The target is a lipoyl domain-containing protein from Pseudomonadota.

Target sequence: MSAVSLNVDAWKDIDPATEALVDKWLVAEGAAVRAGQVLANVVLVKSNMDVVAPASGRLERILVKPGETFGKGKPIAELKESA

Starting minibinder sequence: SEERRRRRRGLIRYLRELLEKRIAEAEKRIESRRGRRARLLFKQLLNILERIAAGEDARIGADEVREAAEAFDLSEEDRNFIYMVLDILRDLMQ

Modelled complex:
């Protein structure tokens, strides 16, 4: 099981306590995904960013829903990697 | 002085109540992009207020809210409210 998260480098020069917002999910729970596939659009301060799949597999569970926020380093979904 | 401390406590209480009201109102607009982004910034302002009340430095966070308010597609009402709150927070941090 792999964590899906926004790269912590996105918080460079940003208050580490600042939270990001999930604008939308592009993939449903249970969907097959490929490494590098854009899974969600998020906002951190003024920047729109994409969160991508770290590996190919199945998007097992969405932890942070559209309209919800998340902190630096927090996973927003769980990915079950395929062999 | 006691008068200065009382004034500060009153202003913090006033701003907390105002932000809590605006957050609750923004919850009714969560389906829109504008509403979600307004709610985000109102919550960030409340967090900043609580850090100031605890004696913490919140200047970087306040700068971030100002940047976001300039960049986001917000209603004029929401943007002006955010700027007003940021001005009050700046005074509290002095």
């Amino acid at each position: 099981m792999s964590a899906v998260s926004l790269n912590v480098d996105a918080w460079k020069d940003i208050d580490p306590a600042t939270e990001a917002l999930v604008d939308k999910w592009l993939v449903a729970e249970g969907a097959a995904v490929r490494a590098g596939q854009v899974l969600a659009n998020v906002v951190l301060v003024k920047s729109n960013m994409d969160v991508v799949a770290p590996a190919s597999g199945r998007l097992e569970r969405i932890l942070v829903k559209p309209g919800e926020t998340f902190g630096k380093g927090k996973p927003i979904a769980e990915l079950k990697e395929s062999a | 002085s006691e008068e200065r401390r009382r004034r500060r406590r009153g202003l913090i209480r006033y701003l907390r109540e105002l932000l809590e009201k605006r957050i609750a109102e923004a919850e009714k607009r969560i389906e829109s992009r504008r509403g979600r982004r307004a709610r985000l910034l109102f919550k960030q302002l409340l967090n900043i207020l609580e850090r100031i009340a605890a004696g913490e430095d919140a200047r970087i966070g306040a700068d971030e809210v100002r940047e976001a308010a300039e960049a986001f597609d917000l209603s004029e009402e929401d943007r002006n409210f955010i700027y007003m709150v940021l001005d009050i927070l700046r005074d509290l941090m002095q």

All structures and binding outcomes here are computed predictions, and none has been checked by experiment.

The first mutant carries Ile60Leu, in the binder's third helix, and is predicted to bind far better than the starting design. Isoleucine rests against target Asp15, while leucine also reaches Ile14 in the same loop. Moving the branch away from the backbone may improve the fit, and leucine generally suits helices. Binder Arg36 also gains contacts with target Asp23 and Pro66. This mutant becomes the reference, the best design so far.

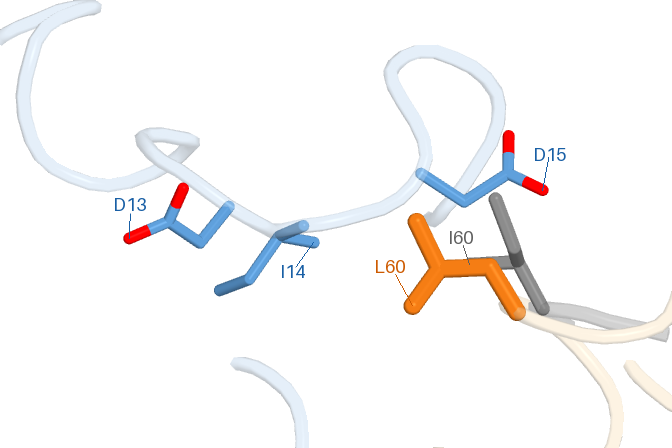
Ile60Leu beside target Asp13, Ile14 and Asp15, with the old side chain gray, the new one orange and target residues blue. Dashes in these pictures mark polar contacts in a single prediction; a bond that most other predictions lack is treated as absent in the text.

With Glu64Gln, one turn along that helix, predicted affinity is higher. Glutamine keeps glutamate's contacts with target Ile14 and Val45 and its hydrogen bond to the Asp15 backbone, but trades a bond to Thr18 for one to the Asp13 backbone. A neutral amide probably suits this acidic loop, since it can donate hydrogen bonds and avoids repulsion. Gln64 joins the reference.

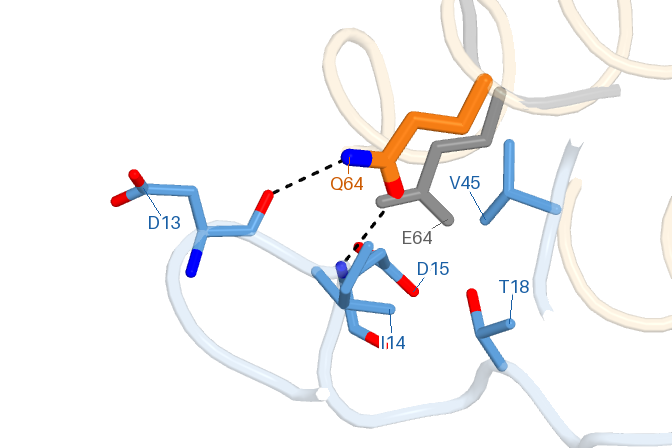
Glu64Gln with target Asp13, Ile14, Asp15, Thr18 and Val45.

Gly61Lys, also in the third helix, is predicted to bind much worse. Glycine only grazes target Asp15, and with lysine the complex cannot be modelled reliably. A positive charge looks attractive beside aspartate, but there may be no room for so long a side chain. Gly61 stays.

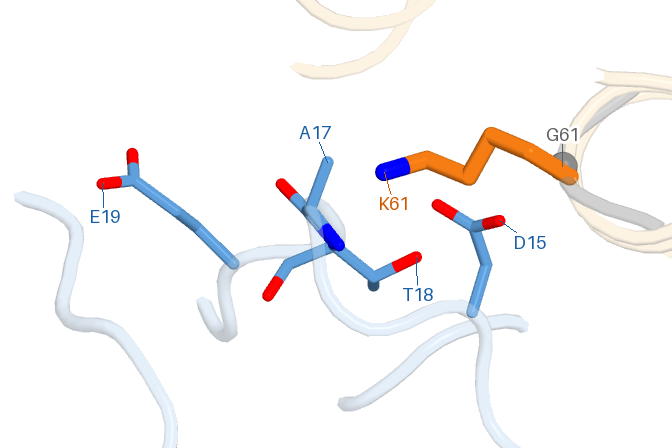
Gly61Lys laid onto the earlier design's pose, with target Asp15, Ala17, Thr18 and Glu19.

For Arg33His + Leu60Tyr + Ala68Gly, predicted affinity is far lower, and no dependable binding arrangement emerges. In the reference, Arg33 of the second helix forms a salt bridge with target Asp23, Leu60 meets Asp15, and Ala68 of the third helix meets Val45. Lost charge, added bulk or a more flexible helix could each be responsible. None of these substitutions is kept.

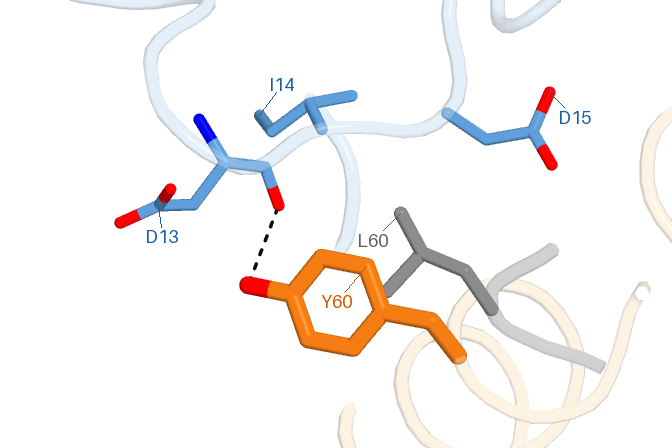
Leu60Tyr next to target Asp13, Ile14 and Asp15.

Arg33Lys leaves predicted affinity essentially unchanged. Lysine loses the salt bridge to target Asp23 and finds no lasting partner, so that bridge appears dispensable, at least while the positive charge remains. The reference retains Arg33.

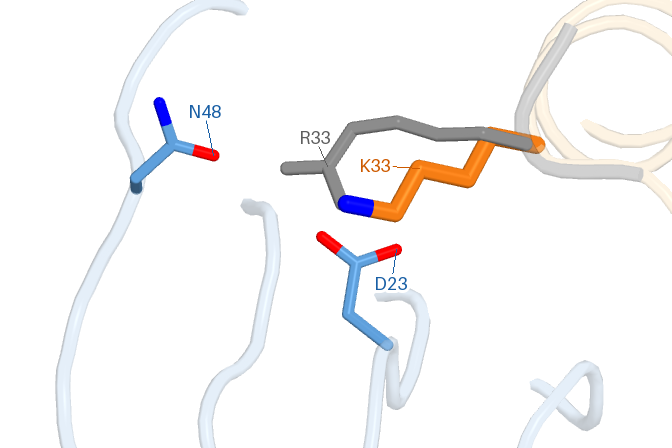
Arg33Lys near target Asp23 and Asn48.

The mutant Arg39His + Phe72Tyr is predicted to bind far worse and is discarded. Histidine in the second helix gives up arginine's faint contact with target Gly67. Tyrosine, in a binder loop, still lies against target Val43 and Val45 and adds a hydrogen bond to the Val45 backbone. However, binder Glu67 and Ala71 both lose hold of target Lys46. An added hydrogen bond evidently guarantees nothing, though the blame cannot be placed on either substitution.

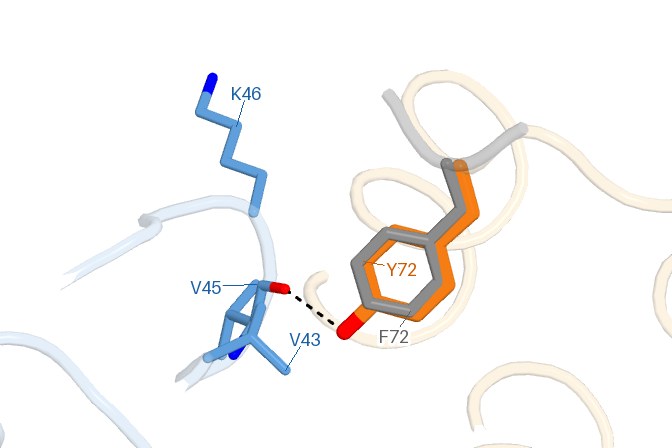
Phe72Tyr with target Val43, Val45 and Lys46.

Predicted affinity is lower for Arg16Lys + Leu40Tyr + Ala62Val. In the second helix, Leu40 contacts target Leu21, whereas tyrosine spreads over Glu19, Ala20, Leu21 and Thr69 and hydrogen-bonds to the Glu19 and Val45 backbones. Binder positions 16 and 62 stay clear of the target. Binder Ala71 and Phe72 lose contacts with target Lys46 and Val45, but other contacts appear, so the interface does not readily explain the decline. Valine's poor fit to helices is one possibility. The reference stands.

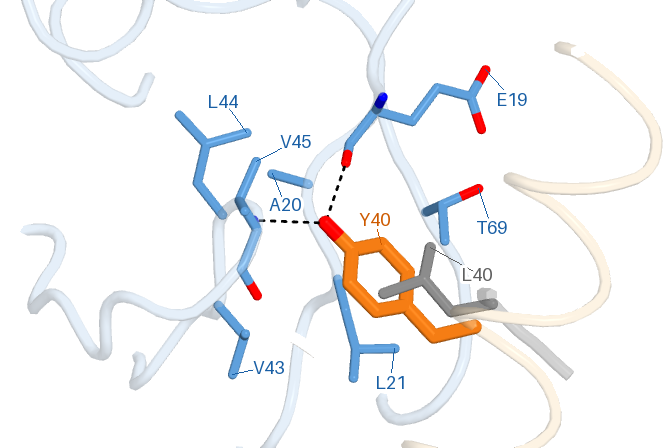
Leu40Tyr among target Glu19, Ala20, Leu21, Val43, Leu44, Val45 and Thr69.

Arg39Lys is predicted to bind better and becomes the reference. Where arginine brushes target Gly67, lysine donates a hydrogen bond to its backbone, perhaps because the shorter side chain places its charge more conveniently. Binder Arg36 also gains a salt bridge to target Asp23, although binder Glu67 loses its bridge to Lys46.

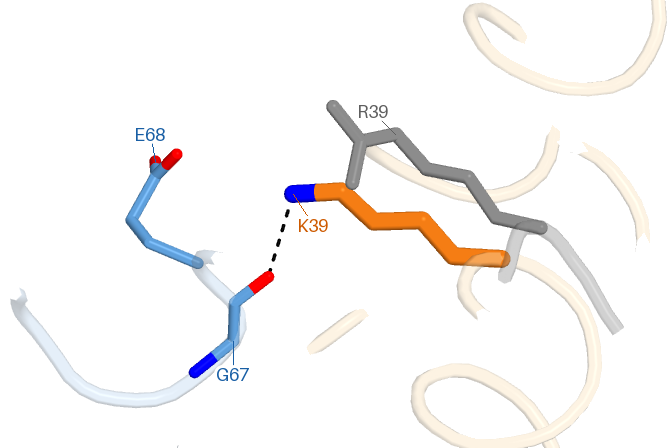
Arg39Lys beside target Gly67 and Glu68.

Ile12Val + Gly61Ala gives higher predicted affinity, and both substitutions are carried forward. Position 12, in the first helix, is away from the target. Gly61 by now makes a backbone hydrogen bond to target Asp15, and alanine replaces this with a snug contact. A methyl group may fit where lysine did not, while steadying the helix, though its effect is not separated from that of Val12.

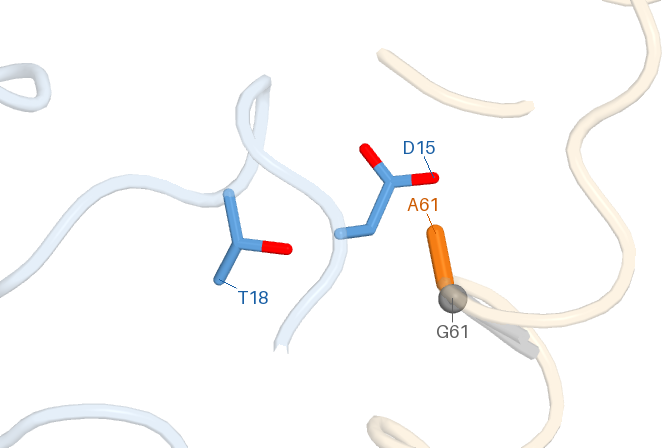
Gly61Ala with target Asp15 and Thr18.

Lys39Glu + Gln44His has far lower predicted affinity and yields no trustworthy complex. In the reference, Lys39 bonds to the target Gly67 backbone and pairs with target Glu68, while Gln44, in the same helix, bonds to the Glu19 backbone. Glutamate would bring like charges together, and histidine may not reproduce glutamine's reach. Both substitutions are dropped.

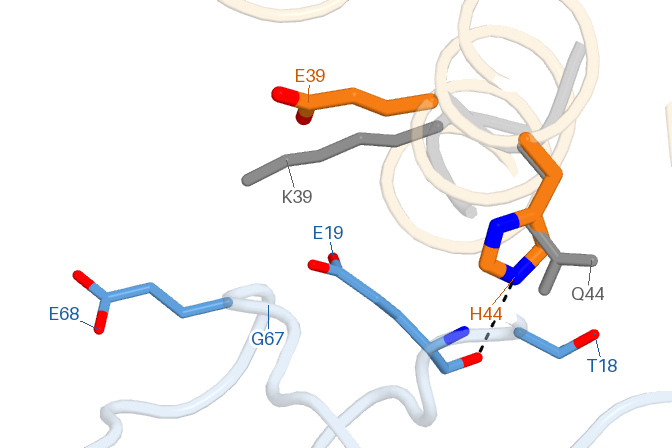
Gln44His and Lys39Glu with target Thr18, Glu19, Gly67 and Glu68.

Glu27Gln + Arg36Leu + Leu40Ile is predicted to bind much worse, leaving the reference as it is. Gln27 removes a first-helix negative charge near target Glu68, which ought to help. In the second helix, however, Leu36 still touches target Leu21 and Asp23 but lacks arginine's salt bridge and backbone hydrogen bond to Asp23 and its contact with Gly67. Ile40 keeps Leu21 but loses Val43, and binder Arg37 also loses its bridge to Asp23. These losses plausibly outweigh the relief of repulsion.

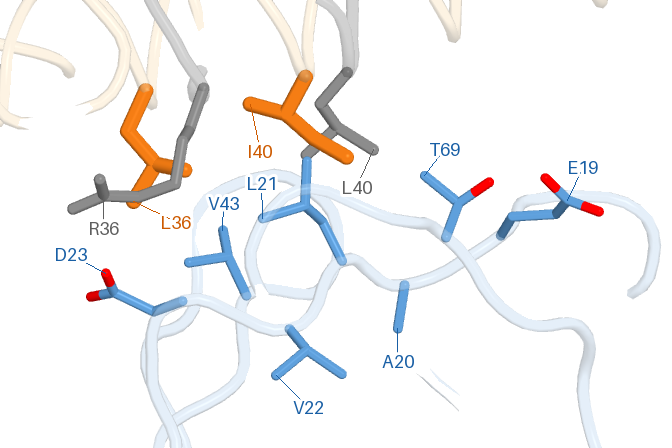
Leu40Ile and Arg36Leu with target Glu19, Ala20, Leu21, Val22, Asp23, Val43 and Thr69.

With Arg37Phe + Lys39Glu + Leu60Ile, predicted affinity is far lower and the binder's placement is uncertain. Phenylalanine cannot supply Arg37's salt bridge to target Asp23 or its hydrogen bond to Asn48. Glu39 again reverses the charge beside target Glu68, and Ile60 undoes the earlier favorable substitution at Asp15. Any of them could contribute, and none is adopted.

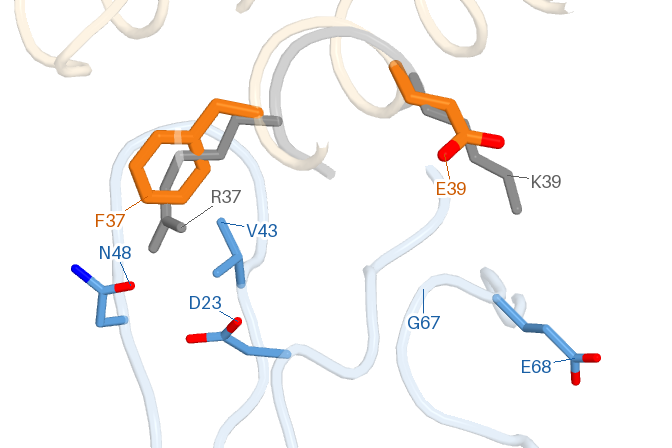
Arg37Phe and Lys39Glu with target Asp23, Val43, Asn48, Gly67 and Glu68.

The combination Leu40Tyr + Asn47Leu + Ala54Glu, all in the second helix, is predicted to bind better and becomes the reference. Tyrosine again covers target Glu19, Ala20, Leu21 and Thr69 and bonds to the Glu19 and Val45 backbones. Asn47 only skims target Ala17, whereas leucine lies against Glu19, which also gains a salt bridge from binder Lys43 and further contacts from Gln44. Glu54 has no steady partner on the target. This cluster around Glu19 may explain the gain. Since Tyr40 also appeared in a mutant that fared worse, the accompanying residues seem to matter.

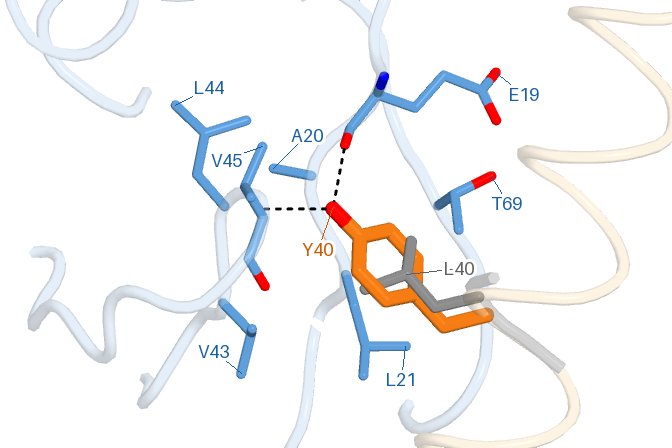
Leu40Tyr with target Glu19, Ala20, Leu21, Val43, Leu44, Val45 and Thr69.

Predicted affinity is much lower for Arg37Gln + Gln44Gly + Ala71Leu, which is set aside. Gln37 loses arginine's bonds to target Asp23 and Asn48, and Gly44 loses glutamine's whole grip on Glu19. Leu71, in the third helix, contacts target Lys46 more fully than alanine does, but binder Ala68 loses its contact with that lysine. The new packing apparently cannot offset the missing polar bonds.

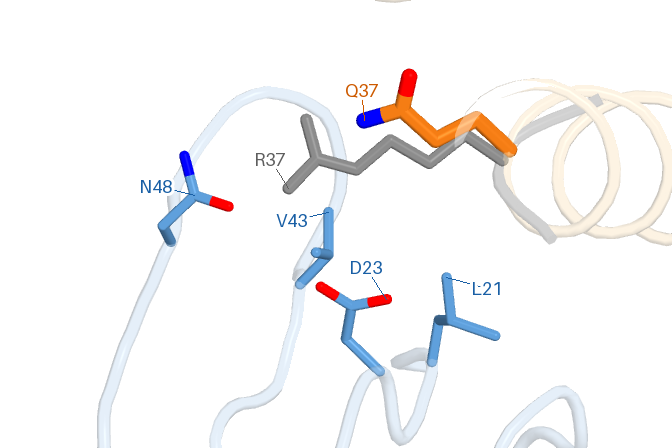
Arg37Gln near target Leu21, Asp23, Val43 and Asn48.

Ala68Trp is predicted to bind far worse, with no credible model of the complex. Alanine nestles against target Val45 and Lys46, and the large indole ring probably cannot fit there. Ala68 remains.

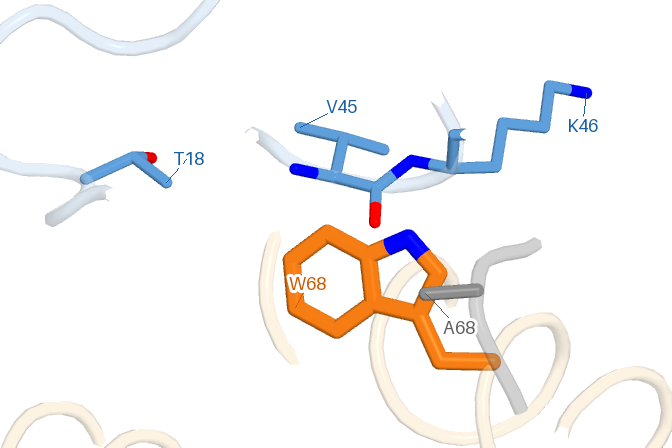
Ala68Trp with target Thr18, Val45 and Lys46.

For Tyr40Arg, predicted affinity is far lower. The binder adopts a different pose, in which arginine has no lasting contact with the target. Tyrosine's flat ring and hydroxyl combine packing around target Ala20 and Leu21 with backbone hydrogen bonds, a role that a flexible, charged side chain seems unable to fill. The reference keeps Tyr40.

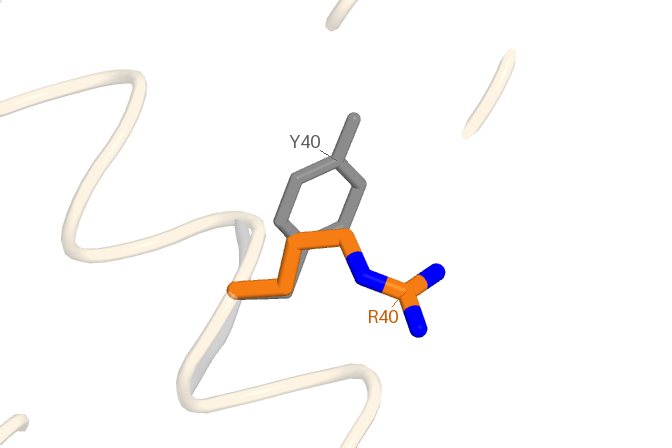
Tyr40Arg with the old binder laid onto the new pose and no target residue close enough to be drawn.

Ala68Val is predicted to bind much worse, and again the complex cannot be placed with confidence. Even modest added bulk seems too much against target Val45 and Lys46, and valine's branching may also strain the helix. The substitution is rejected.

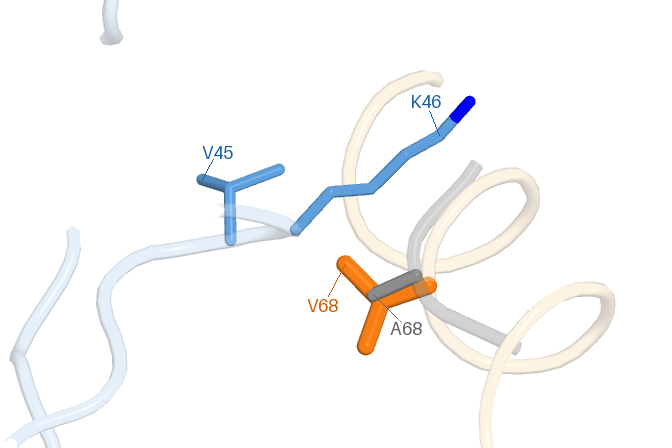
Ala68Val beside target Val45 and Lys46.

The best design overall is the reference carrying Ile12Val + Arg39Lys + Leu40Tyr + Asn47Leu + Ala54Glu + Ile60Leu + Gly61Ala + Glu64Gln. Its interface is modelled with confidence, and it is predicted to bind far better than the starting design.

Final sequence: SEERRRRRRGLVRYLRELLEKRIAEAEKRIESRRGRRAKYLFKQLLLILERIAEGEDARLAADQVREAAEAFDLSEEDRNFIYMVLDILRDLMQ

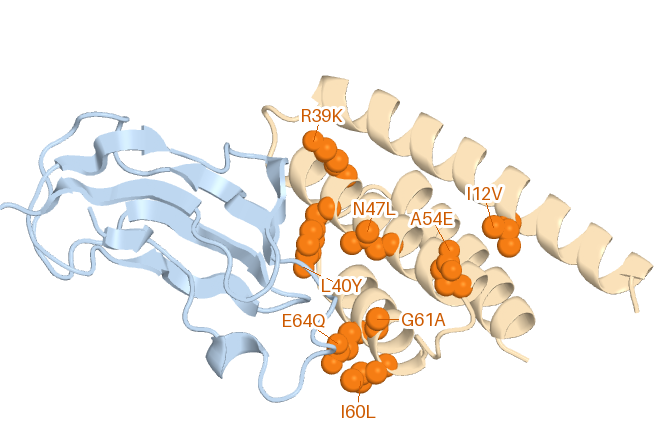
The whole final complex, with the target pale blue, the binder pale orange and side chains that differ from the start as orange spheres.

The predictions favor a binder whose second helix meets this acidic target with positive and hydrogen-bonding side chains: Arg36 and Arg37 at target Asp23, Lys39 at the Gly67 backbone, Lys43 and Gln44 at Glu19, and Arg51 at Asp15. Among them, Tyr40 supplies an aromatic ring for target Ala20 and Leu21 and a hydroxyl for nearby backbone groups, with Leu47 alongside at Glu19. In the third helix, they favor leucine at 60 and neutral glutamine at 64 against the target's Asp13 to Asp15 loop, with small alanines at 61 and 68. Binder Phe72 covers target Val43.

Single substitutions argue against lysine at binder position 61, anything larger than alanine at 68, and arginine at 40. Combined substitutions suggest, less directly, avoiding a negative charge at 39 and the loss of the polar side chains at 36, 37 and 44.